# Fitting a nanobody to a bacterial PadR domain

This site poses a problem of mixed chemistry. Its helices expose tyrosine rings among polar side chains, while nearby strands carry a tryptophan and a cluster of charges. A binder has to cover the rings and still satisfy the polar groups around them.

The target is a bacterial protein containing a PadR transcription regulator N-terminal domain: MRIESDLMRGAGPTAVLKLLDHRHMYGYELVDALAARTDGVLAMGQSTLYPLLYNLEAKGFIEGAWEKAESGRERKYYRLTATGRKRLADETAQWQRLAGAMKEIGVLPLLAGVMA

The starting nanobody has an aspartate-rich CDR3: QVQLQESGGGLVQPGGSLRLSCAASGDISSMDMVGWYRQAPGHQRELVAVKFDEEGNFYTESVKGRFTISRDNARKMVYLQMNSLKPEDTAVYYCNAMKDDDDDDDDDDGHYWGQGTQVTVSS

Numbering is sequential along each chain, without an antibody scheme. All structures and outcomes here come from computational prediction, and none is measured. Each variant is made from the reference, the best design so far, and compared with it. Replacements are always in the binder.

## The loops facing the target's Q46

What does D to Y at position 32 do? It scores far below the reference. This CDR1 aspartate rests against the target's Q46, and with tyrosine the complex cannot be modelled reliably. The ring may be too bulky here, though no dependable contacts show this.

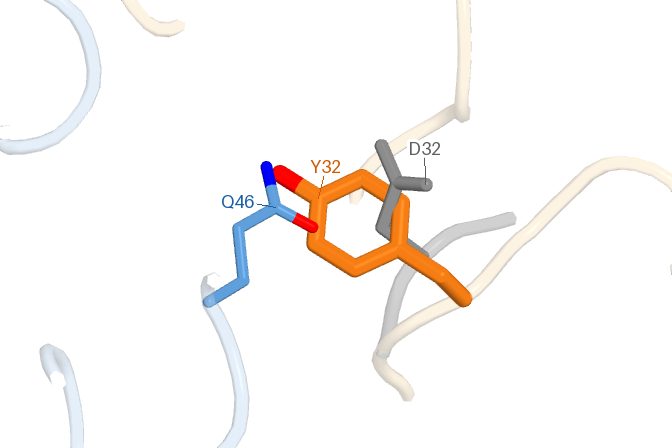
D to Y at 32 near the target's Q46, overlaid on the earlier pose, with the old side chain gray, the new one orange and target residues blue. Each close-up shows one of several predicted models, with close polar atoms joined by dashes; the text goes by what most predictions agree on, which may be fewer bonds.

How does D to W at position 100 fare? It is computed to be unfavorable. The CDR3 aspartate lies against the target's Y28 and hydrogen-bonds to its backbone, as well as to Q46 and Y50. Tryptophan engages only Q46, and the binder's D109 loses its salt bridge to the target's R75. Small gains elsewhere apparently do not compensate.

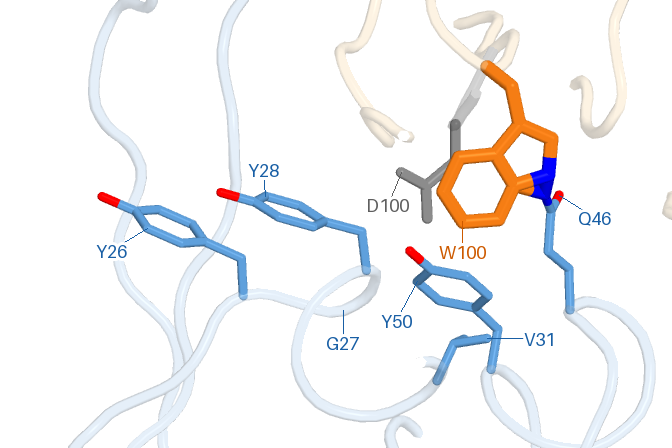
D to W at 100, with the target's Y28, Q46 and Y50.

What about D to P at position 100 with D to L at position 107? The pair scores below the reference. Proline keeps no stable contact, giving up the aspartate's hydrogen bonds. Leucine leans on the target's Y28, but position 107 loses its backbone hydrogen bond to R73. The salt bridge to R75 goes too, so lost polar contacts are a plausible cause.

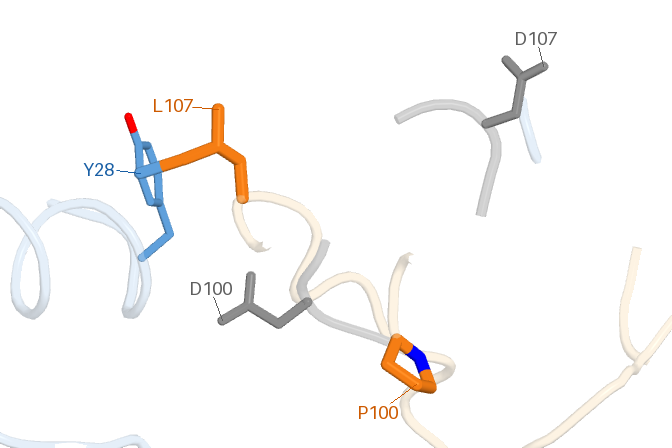
D to P at 100 and D to L at 107 near the target's Y28, with the old binder overlaid on the new pose.

## The surface over the target's Y50 and Y54

What follows from M to I at position 33 with F to L at position 58? The result is computed to be unfavorable. In CDR1, isoleucine keeps methionine's contact with the target's Y50 and adds Y54. In CDR2, leucine retains Y54 but trades P51 for N55. Contacts with the target's Q46 and S47 also thin out, which may matter more than either local change.

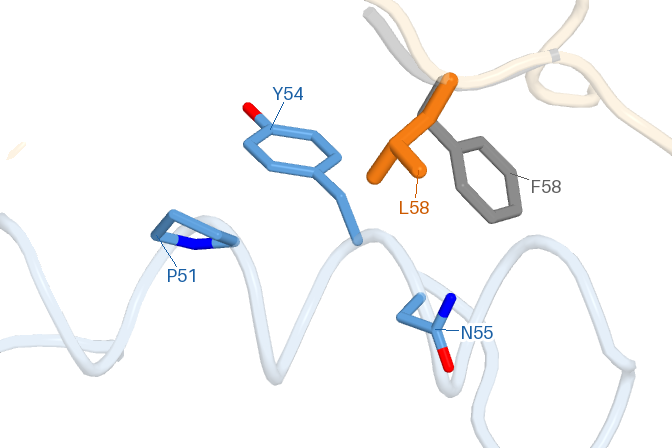
F to L at 58 beside the target's P51, Y54 and N55, with the old binder overlaid on the new pose.

How do F to Y at position 52 and D to V at position 108 perform together? They score far below the reference, and the binder's placement becomes uncertain. F52 in CDR2 sits against the target's S47, Y50 and P51, where an added hydroxyl might fit poorly. D108 only grazes the target's R73, but its share of the effect is unknown.

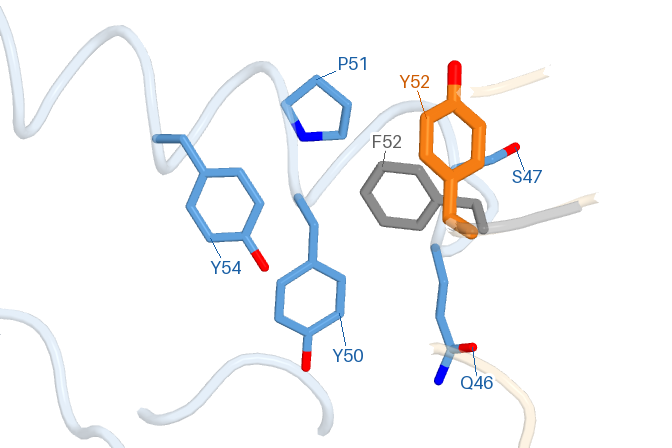
F to Y at 52 near the target's S47, Y50 and P51, overlaid on the earlier pose.

## CDR3 and its neighbors

What happens with G to N at position 110? It is computed to be strongly unfavorable. Glycine just brushes the target's R73 and E74, and the asparagine variant has no trustworthy pose. The contacts do not explain so large an effect.

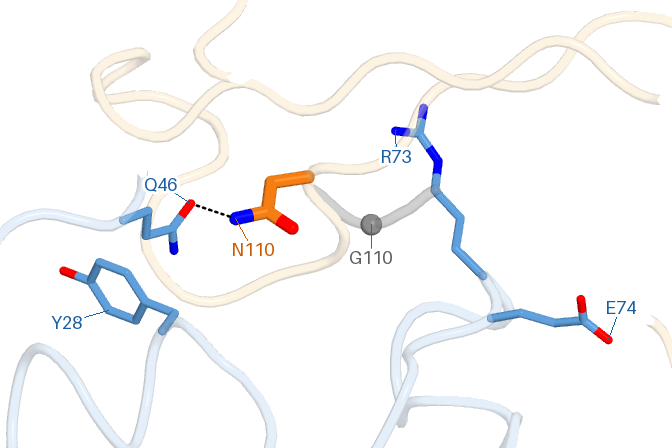
G to N at 110, with the target's R73 and E74.

And D to Y at position 32 combined with Y to H at position 112? This variant falls far below the reference, again without a reliable pose. The original residues touch the target's Q46 and R73, respectively. Since Y32 does similar damage alone, little can be learned about the histidine.

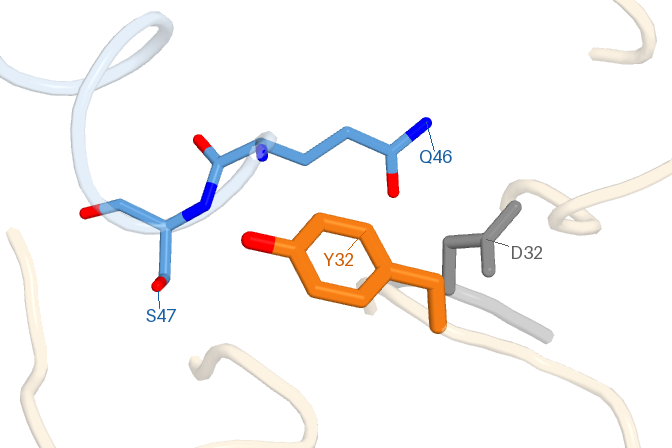
D to Y at 32 near the target's Q46 and S47, overlaid on the earlier pose.

What does D to F at position 100 bring? It is computed to be favorable and becomes the reference. The aspartate's hydrogen bonds give way to a ring lying against the target's Q46, S47 and Y50. The pose shifts: the binder's framework Y37 gains a hydrogen bond to the target's K76 and its L47 reaches E57, while its M33 moves from Y50 to Y54. Shape seems to matter as well as hydrophobicity, since the larger tryptophan reaches only Q46.

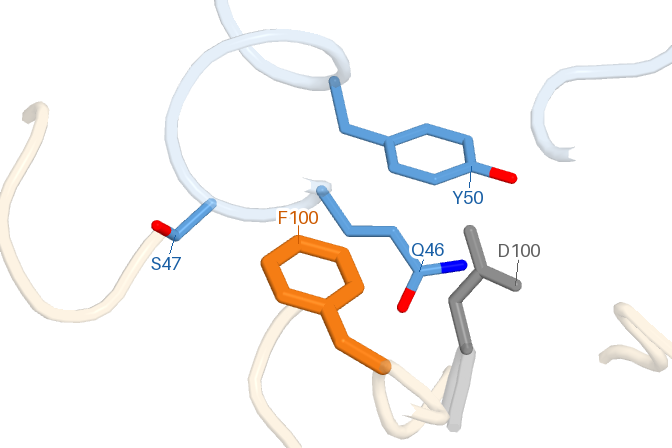
D to F at 100 with the target's Q46, S47 and Y50, the old binder overlaid on the new pose.

How does D to S at position 107 work with G to D at position 110? The pair scores above the reference, and both are carried forward. Position 107 goes from skimming the target's Y28 to no lasting contact. Position 110, which now hydrogen-bonds to the target's R73 through its backbone, forms a salt bridge with it instead. Charge pairing is a likely contributor and is unavailable to asparagine, although that earlier variant has a different background and neither replacement here is isolated.

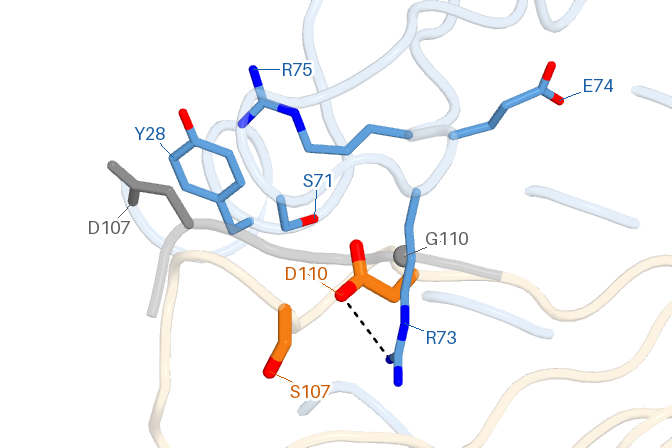
G to D at 110 and D to S at 107, with the target's Y28 and R73.

## The helical face and the loop beside it

What is the effect of M to F at position 33 with Y to M at position 59? It is computed to be strongly unfavorable. Phenylalanine extends methionine's contact with the target's Y54 to Y50 and P51, while position 59 loses a faint touch on A58. However, the binder's Y37 loses a hydrogen bond to the target's Y54, its L47 leaves E57, and its F52 leaves Y50. The new ring may be displacing its neighbors.

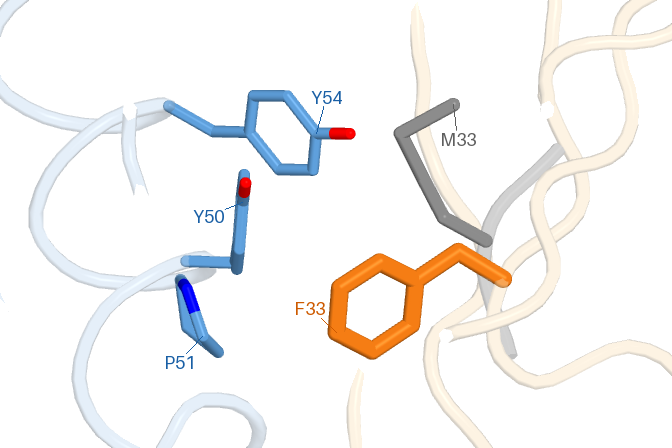
M to F at 33, with the target's Y50, P51 and Y54.

What about M to L at position 98 with F to E at position 100? Together they score far below the reference and yield no dependable model. Both original CDR3 residues cover the target's Y50, and F100 also meets Q46 and S47. Losing that ring is a plausible cause, but the branched leucine could contribute.

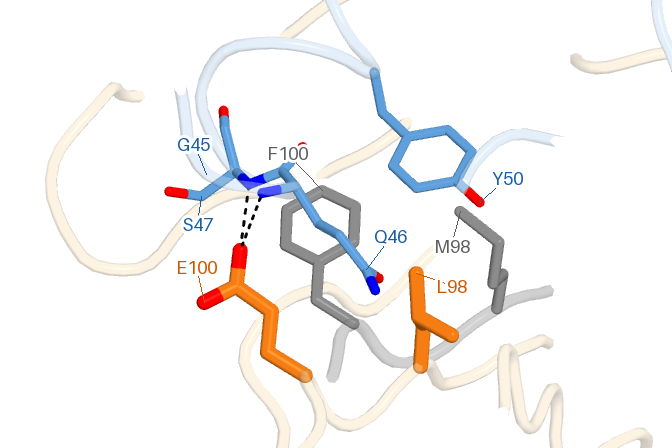
F to E at 100 and M to L at 98, with the target's Q46, S47 and Y50.

Does D to S at position 106 matter? It scores about level with the reference and is not kept. The aspartate has no persistent contact and serine only grazes the target's Y28, so this charge seems dispensable.

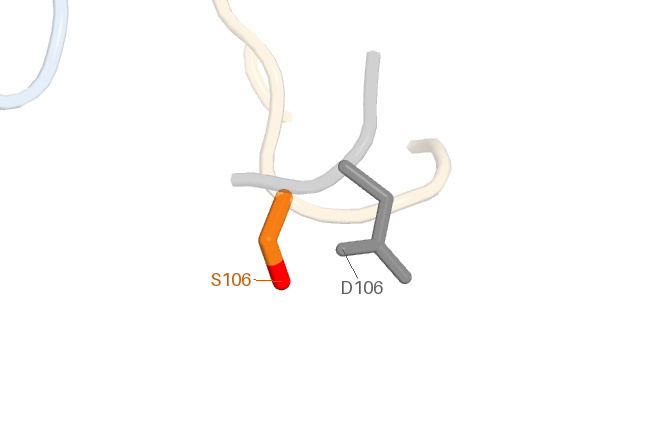
D to S at 106, with no target residue close enough to be drawn.

What comes of S to E at position 107 with D to P at position 109? The combination is computed to be favorable and becomes the reference. Previously unengaged, position 107 now hydrogen-bonds through its backbone to the target's Q46. Proline gives up aspartate's hydrogen bond to the target's Y50 but stays against the ring. The binder's D108 also gains a hydrogen bond to the backbone of the target's G27. Proline may help set the loop's shape, though the two effects cannot be separated.

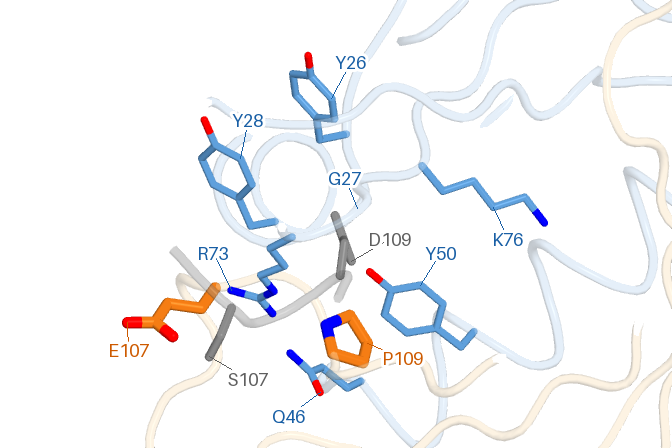
D to P at 109 and S to E at 107, with the target's G27, Q46 and Y50.

## CDR2 and the outer stretch of CDR3

How does F to I at position 58 fare with D to S at position 106? The pair is computed to be roughly neutral, so the reference stays. Isoleucine keeps the target's Y54 and N55 but loses P51, and position 106 remains peripheral. Gains elsewhere, including a salt bridge from the binder's D108 to the target's R75, may offset the missing ring.

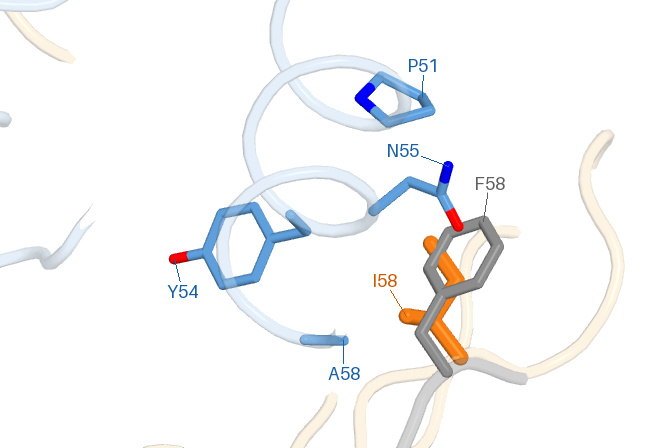
F to I at 58, with the target's P51, Y54 and N55.

What does F to Y at position 52 do alongside D to E at position 105? This variant scores below the reference. Tyrosine keeps the target's P51 but loses Y54, and the longer glutamate adds only glancing contacts. The binder's E55 also leaves P51, and its D108 loses the hydrogen bond to G27. Both variants containing Y52 rank lower, which casts suspicion on the hydroxyl without isolating it.

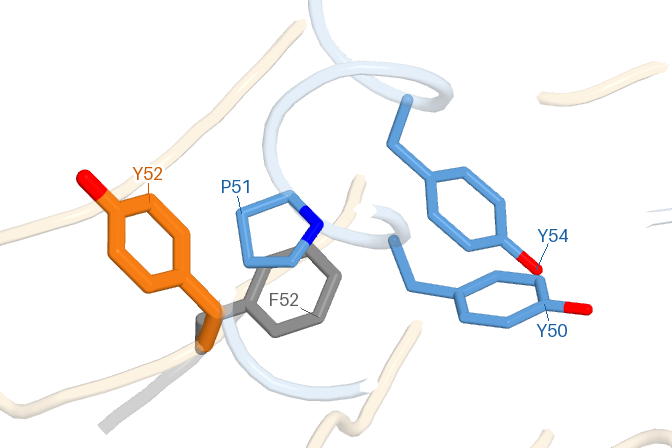
F to Y at 52, with the target's Y50, P51 and Y54.

And D to S at position 102? It scores about the same as the reference and is not adopted. Neither residue holds a contact with the target. The binder's D108 exchanges its hydrogen bond to the target's G27 for a salt bridge with R75, apparently an even trade.

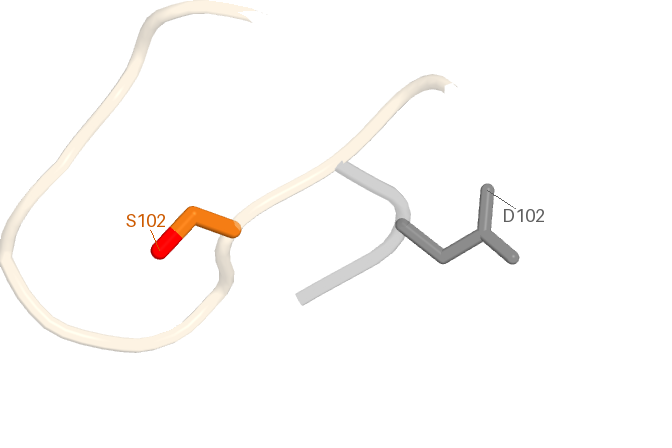
D to S at 102, the old binder overlaid on the new pose, with no target residue close enough to be drawn.

## What this target wants

The best design carries F100, E107, P109 and D110. It scores far above the start and has a confidently predicted interface.

Its sequence is: QVQLQESGGGLVQPGGSLRLSCAASGDISSMDMVGWYRQAPGHQRELVAVKFDEEGNFYTESVKGRFTISRDNARKMVYLQMNSLKPEDTAVYYCNAMKFDDDDDDEDPDHYWGQGTQVTVSS

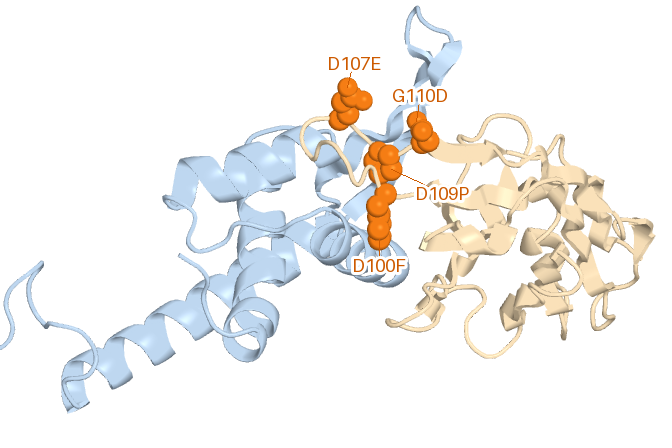
The whole complex, target pale blue and binder pale orange, with side chains that differ from the start as orange spheres.

The predictions favor nonpolar cover for the target's helical tyrosines. The binder's M98, F100 and P109 meet Y50, while its L47, V50, F52 and F58 meet Y54. Phenylalanine at 100 is the only gain traced to a single replacement. Position 58 appears able to accept isoleucine.

Around that core, they favor polar partners: an acid at binder position 110 for the target's R73, and backbone hydrogen bonds from positions 101 and 107 to its Q46. The framework contributes too, with Y37, R45 and W113 against the target's W66, and R45 paired with its E74. Positions 102 and 106 tolerate serine.

The predictions disfavor tyrosine at 32, tryptophan at 100 and, in the starting design, asparagine at 110. Tyrosine at 52, proline or glutamate at 100, and isoleucine or phenylalanine at 33 also call for caution, although each is seen only alongside another replacement.